Biochemist: The target is a LytR/AlgR family response regulator transcription factor from Enterococcus: MYRCANQRYLDTILPTREQIRIKSGPINTKLFVDEILFFESSPVPHKVIVHLENRMLEYNGKIKEIESFSPSFYRCHQSFVVNVDNICSINKKERTILMSNGEKCLVSTRSLKKLLIAFSKGA

The starting design is a 74-residue minibinder: GLEEVLERFERLARENADELFSFPTDGEMEVFLEMLIRAMLLEAGLAGEYERSRGRVERFVAEMKRRRAEARAQ

Folding the sequences together gives this model.
Amino acid sequence: MYRCANQRYLDTILPTREQIRIKSGPINTKLFVDEILFFESSPVPHKVIVHLENRMLEYNGKIKEIESFSPSFYRCHQSFVVNVDNICSINKKERTILMSNGEKCLVSTRSLKKLLIAFSKGA
Amino acid sequence: GLEEVLERFERLARENADELFSFPTDGEMEVFLEMLIRAMLLEAGLAGEYERSRGRVERFVAEMKRRRAEARAQ
Repeated sequence: MYRCANQRYLDTILPTREQIRIKSGPINTKLFVDEILFFESSPVPHKVIVHLENRMLEYNGKIKEIESFSPSFYRCHQSFVVNVDNICSINKKERTILMSNGEKCLVSTRSLKKLLIAFSKGA
Repeated sequence: GLEEVLERFERLARENADELFSFPTDGEMEVFLEMLIRAMLLEAGLAGEYERSRGRVERFVAEMKRRRAEARAQ
């Protein structure tokens, strides 16, 4: 709570929200990191699908590069990168991650332990 | 349109139930089905319709989970 309050205070006086830019054909789109829920690999090579609360966008990219865009992004599975700050819950038995919009991602066995640590500390 | 794609998705999944039921967990099957419908909607140029499909997809996944549980109880 104290750390969260300090973060909001700093955001108020230094108001730059982290953002990334994606490109889909001729269209360039700015996305705020805090609005991104997760990324998934596309069946089309060299494309990634980014998920927001109520929409998804396909863009040219590689899922293996996405973790470097923000400390909030974690590659939880070969096909998924989640924003840890937007995780609702993690189901260890099903090896699924419930995102804040109700969508689910997979977590690999190898990634589960580290993800659980990151999720508990982000609360 | 959207209804045609959803009907194709459901038909394809039912026709391949044995493969779907071989996933280690209900969650893995569910996420695969959701990835499949997203891919089909994108291919059809209907990405904007995904949110409208969500309720029907959720009900279909619940049906497939029930059938998987019945098949494993045999």

Where does it sit?

Structural biologist: Its helices 2 and 3 cover target strands and loops, where hydrophobic I49, M56, F80 and L106 lie among charged E40, E94, E103 and K104. The structures and binding outcomes are all predictions, with no measurements behind them.

Biochemist: Take that design as the reference. Would the M35R mutant bind more weakly or more strongly?

Structural biologist: More weakly, the prediction says. On binder helix 2, M35 rests against target F80. Arginine keeps that contact, adding a salt bridge to target E40 and hydrogen bonds to S41 and S79. Perhaps these don't repay the cost of taking a charge out of water.

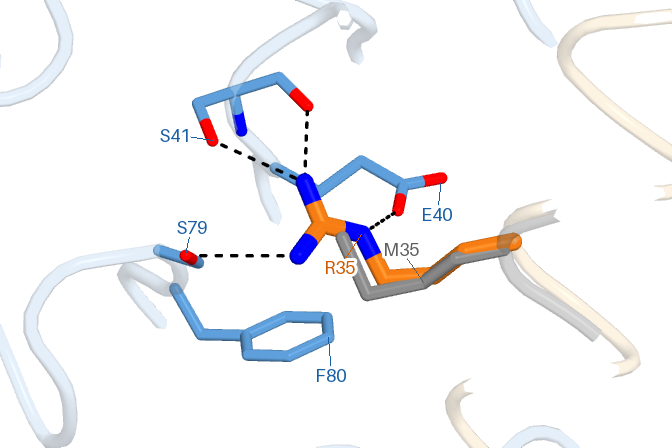
M35R beside target E40, S41, S79 and F80, with the old side chain gray, the new one orange and target residues blue. Throughout, dashed lines are the polar contacts of just the one model drawn; the description keeps to bonds found in a majority of the models.

Biochemist: Is M35I likely to harm binding?

Structural biologist: Yes, severe harm is predicted, and no reliable pose emerges. Isoleucine is hydrophobic too, but branches near the backbone and may fit against target F80 less easily than flexible methionine.

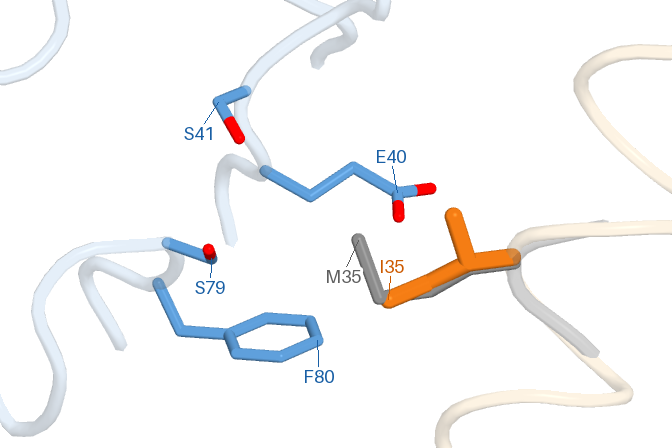
M35I overlaid on the reference pose, beside target E40, S41, S79 and F80.

Biochemist: Tell me if G27N+V31F+K65Y compromises binding.

Structural biologist: Yes, predicted binding suffers badly, and the binder can't be placed with confidence. In the reference, G27's backbone hydrogen-bonds to target E94, V31 nestles among target F80, K104 and L106, and K65 sits near the similarly charged K104. Larger residues might crowd this patch, but no single change can be blamed.

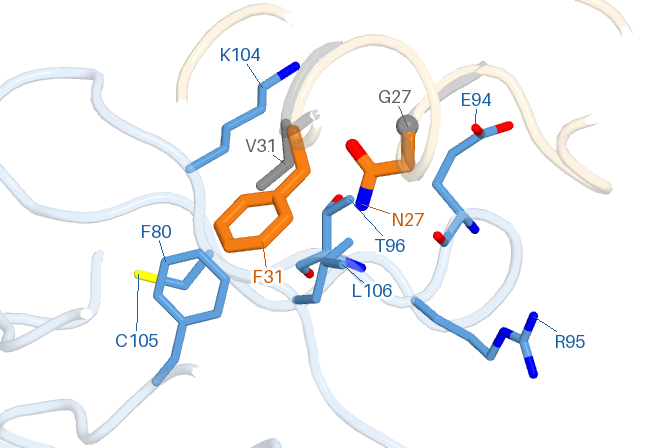
V31F and G27N overlaid on the reference pose, near target F80, E94, K104 and L106.

Biochemist: E43A: good idea or bad?

Structural biologist: Good idea; predicted affinity rises, and this becomes the reference. Neither residue at this helix 2 position touches the target consistently, so contacts don't explain the gain.

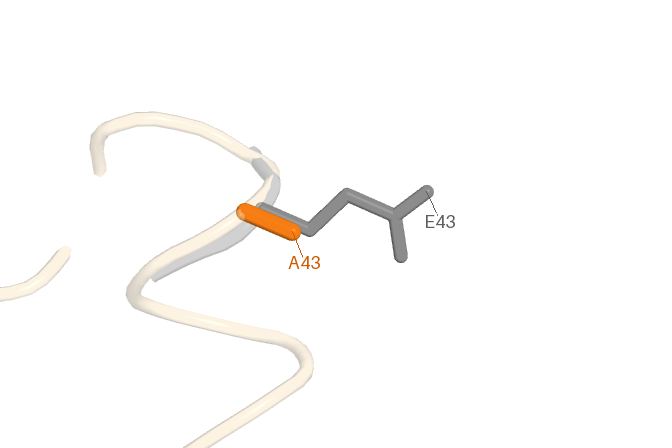
E43A, with no target residue close enough to draw.

Biochemist: On that background, does M35R leave binding intact?

Structural biologist: No, it greatly impairs modelled binding. Arginine again reaches target E40, S41 and S79 while keeping methionine's contact with F80. Extra polar bonds needn't add up to a better design.

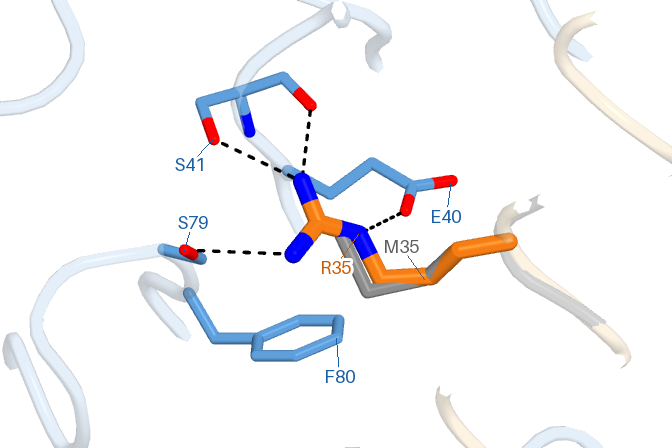
M35R beside target E40, S41, S79 and F80.

Biochemist: Is the E51P mutant a poorer binder than the reference?

Structural biologist: No, it is predicted to be better, and it takes over as the reference. E51, on binder helix 3, lies near target E103, another negative charge. Proline only grazes target N54, so relief of repulsion is a plausible reason.

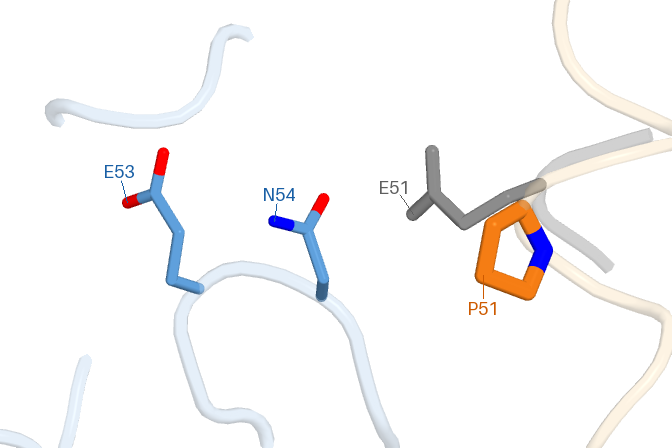
E51P near target E53 and N54.

Biochemist: Would F32Y+E34F+M35R bind more weakly or more strongly?

Structural biologist: Much more strongly, by prediction, so all three join the reference. Binder position 32 has no lasting target contact either way. E34F removes a negative charge near target E103, which the phenylalanine just brushes. R35 makes the same contacts as before, while binder T25 loses one hydrogen bond to target E94. Arginine alone hurt twice, so its value seems to depend on its neighbours, though these changes can't be credited separately.

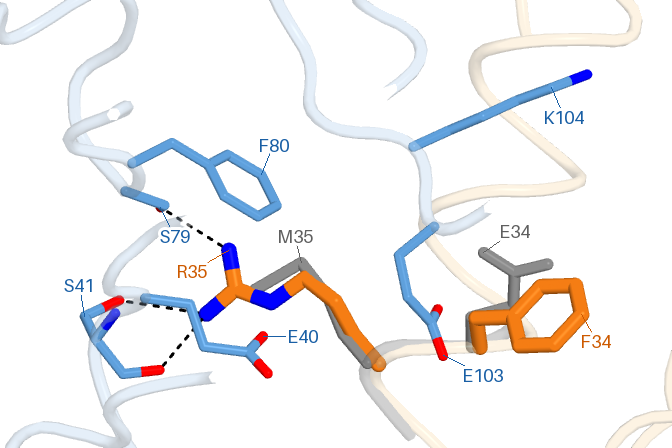
M35R and E34F beside target E40, S41, S79, F80, E103 and K104.

Biochemist: Is P24K+A47V+R54E likely to be harmful?

Structural biologist: Yes, a large loss is predicted. Binder loop position 24 still makes no steady contact, and 47 still meets target M56. But R54E gives up a salt bridge to target E103 and a hydrogen bond to N101's backbone, and binder Y50 loses hold of M56 and E103. Charge reversal beside E103 is my suspect, although it isn't isolated.

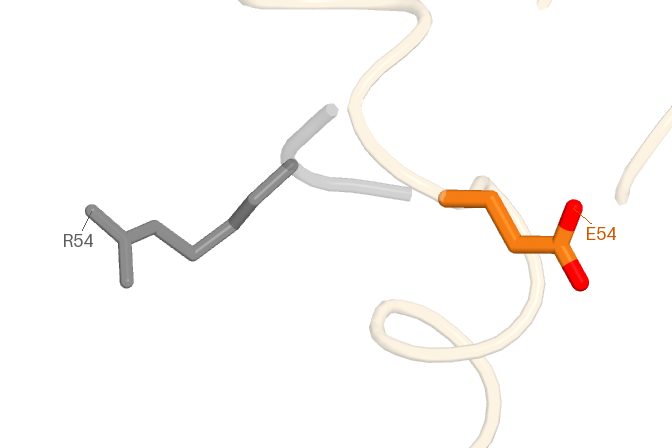
R54E, with the old binder overlaid on the new pose and no target residue close enough to draw.

Biochemist: Tell me if G27M compromises binding.

Structural biologist: Yes, computed binding falls sharply. Near the start of helix 2, methionine lies against target E94, T96 and K104, and binder L42 gains contact with target E58. However, the hydrogen bonds from binder T25, D26 and G27 to E94 disappear. The long side chain may wedge this end away.

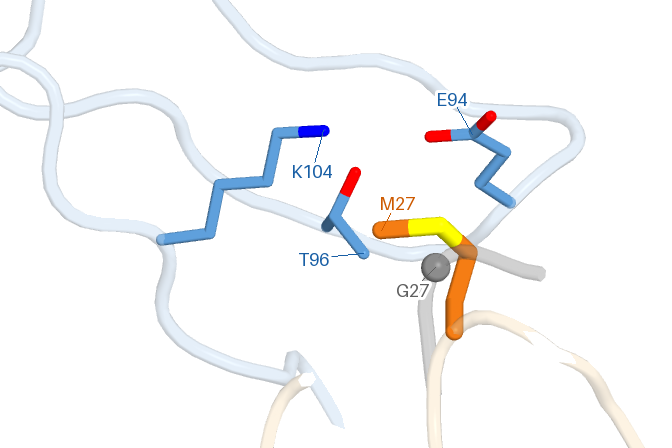
G27M beside target E94, T96 and K104.

Biochemist: A43K: good idea or bad?

Structural biologist: Neither, really. Predicted binding holds steady, and the reference keeps alanine. Lysine finds no stable partner on the target either, which may explain the tolerance.

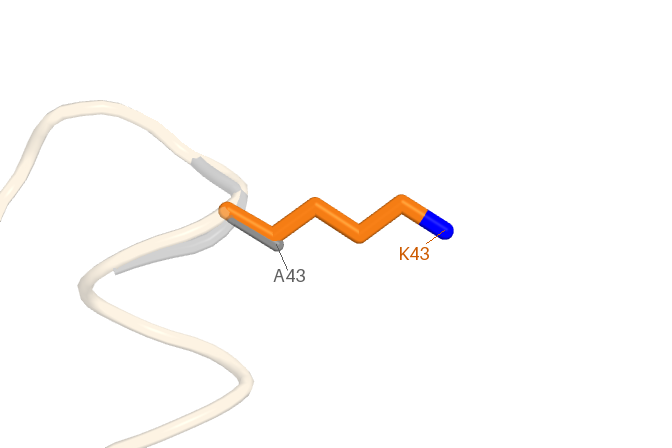
A43K, with no target residue near enough to show.

Biochemist: Does R11A leave binding intact?

Structural biologist: Yes, essentially untouched in the prediction. Neither side chain at this helix 1 position engages the target steadily. The reference keeps R11.

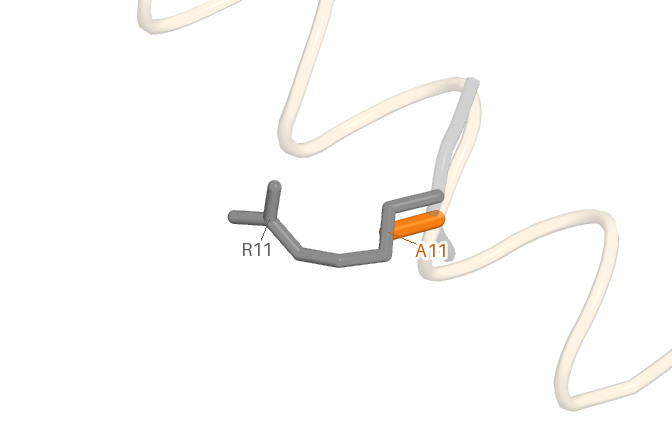
R11A, with no target residue within drawing range.

Biochemist: Is the G27R mutant a poorer binder than the reference?

Structural biologist: Yes, it is expected to be far poorer. Arginine touches target E94 and T96 and hydrogen-bonds to E94's backbone, and binder L42 again reaches target E58. Yet binder T25 and D26 let go of E94. Even a complementary charge apparently can't make up for bulk here.

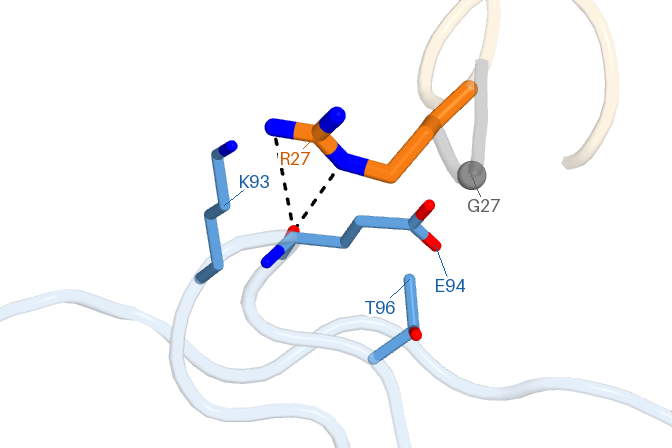
G27R beside target K93, E94 and T96.

Biochemist: Would G27A bind more weakly or more strongly?

Structural biologist: Probably neither; the predictions are roughly equal, and glycine stays. Alanine trades the backbone hydrogen bond for packing against target E94, and binder T25 and D26 lose their E94 contacts here too. Those losses alone therefore can't explain the methionine and arginine results. Size looks the likelier problem.

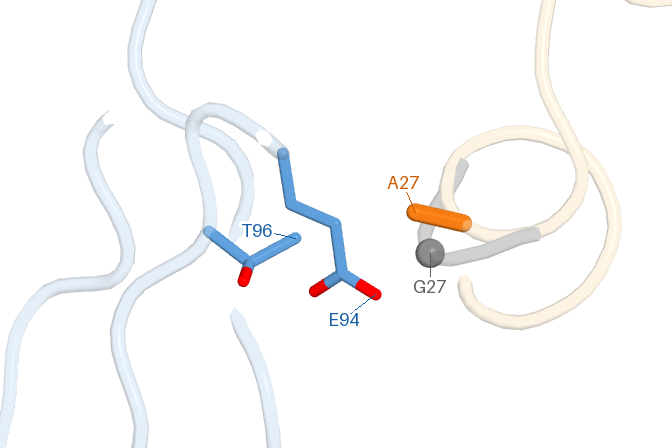
G27A beside target E94 and T96.

Biochemist: Is R38S+L42R+R54A likely to harm binding?

Structural biologist: Yes, the predicted damage is heavy, leaving no trustworthy pose. In the reference, R38 forms salt bridges with target E40 and E103 and leans on H51 and M56. Binder L42 covers target I49 and M56, while R54 also pairs with E103. Removing both arginines while putting charge on a hydrophobic patch plausibly undoes the interface, though each change's share is unknown.

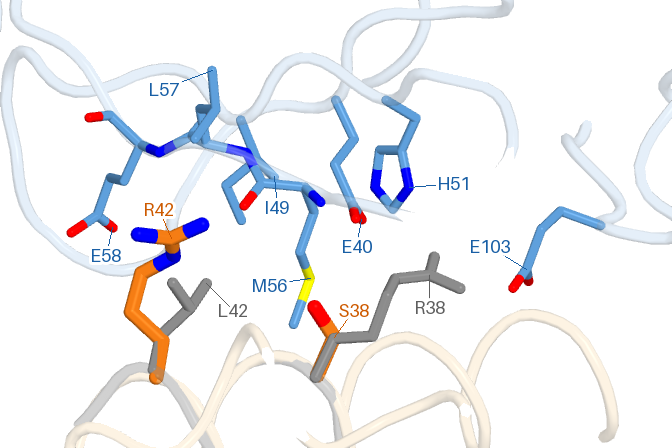
L42R and R38S overlaid on the reference pose, near target E40, I49, H51, M56 and E103.

Biochemist: Tell me if P24Q+R35S+R38K compromises binding.

Structural biologist: Yes, modelled binding weakens. K38 preserves the arginine's contacts, Q24 gains a hydrogen bond to target R95, and binder V31 picks up target C105. S35 hydrogen-bonds to target E40 but loses the salt bridge and the contacts with S41, S79 and F80. That shortening may outweigh the gains, but the three effects can't be separated.

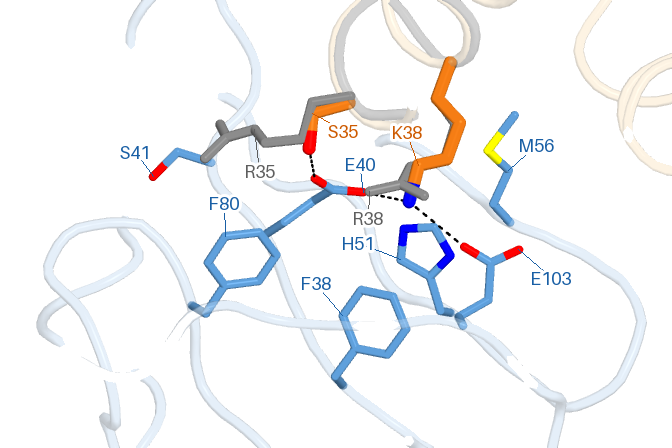
R38K and R35S near target E40, S41, H51, M56, F80 and E103.

Biochemist: R35N: good idea or bad?

Structural biologist: Bad idea; predicted binding drops steeply. Arginine's network shrinks to a hydrogen bond with target E40, and binder T25 and D26 lose hydrogen bonds to target E94. In this background, arginine's reach and charge appear to matter.

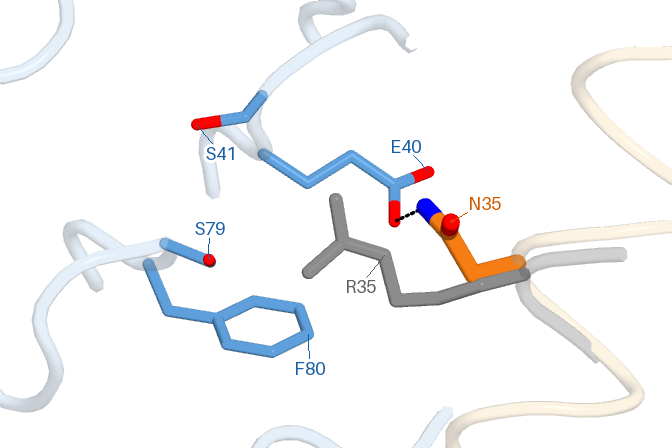
R35N beside target E40, S41, S79 and F80.

Biochemist: Which design comes out best overall?

Structural biologist: The one carrying F32Y+E34F+M35R+E43A+E51P, which has a confidently modelled interface and is predicted to bind far better than the start: GLEEVLERFERLARENADELFSFPTDGEMEVYLFRLIRAMLLAAGLAGEYPRSRGRVERFVAEMKRRRAEARAQ

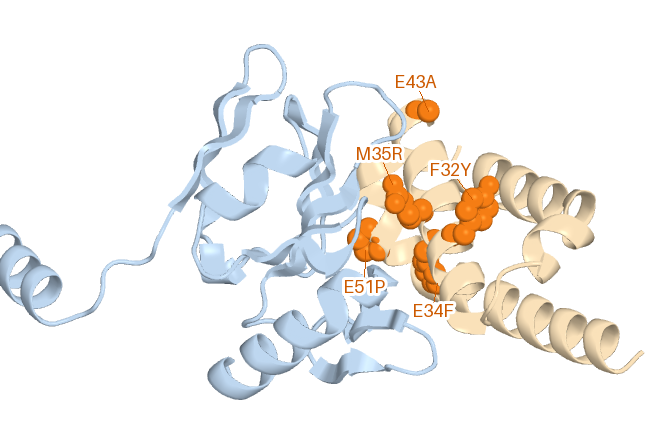
The final complex, with the target pale blue, the binder pale orange and side chains that differ from the start as orange spheres.

Biochemist: So what does this target want from a binder?

Structural biologist: The predictions favor hydrophobic packing bordered by positive charges. Binder V31 covers target F80 and L106, A39 meets P43, and L42, A47 and Y50 gather around target M56. Binder R38 pairs with target E40 and E103, and R54 and Y50 also hold E103, while the binder's acidic E30 answers target K104. Position 35 suits a long side chain that reaches F80: methionine originally, or arginine when accompanied by Y32 and F34.

They also favor glycine or alanine at binder position 27, against target E94, and uncharged residues at 51 and possibly 34. At 43, alanine or lysine fares better than glutamate, for reasons the contacts don't reveal. They argue against bulk at 27, short or branched residues at 35, acidic side chains facing target E103, and stripping out R38 and R54 while charging position 42.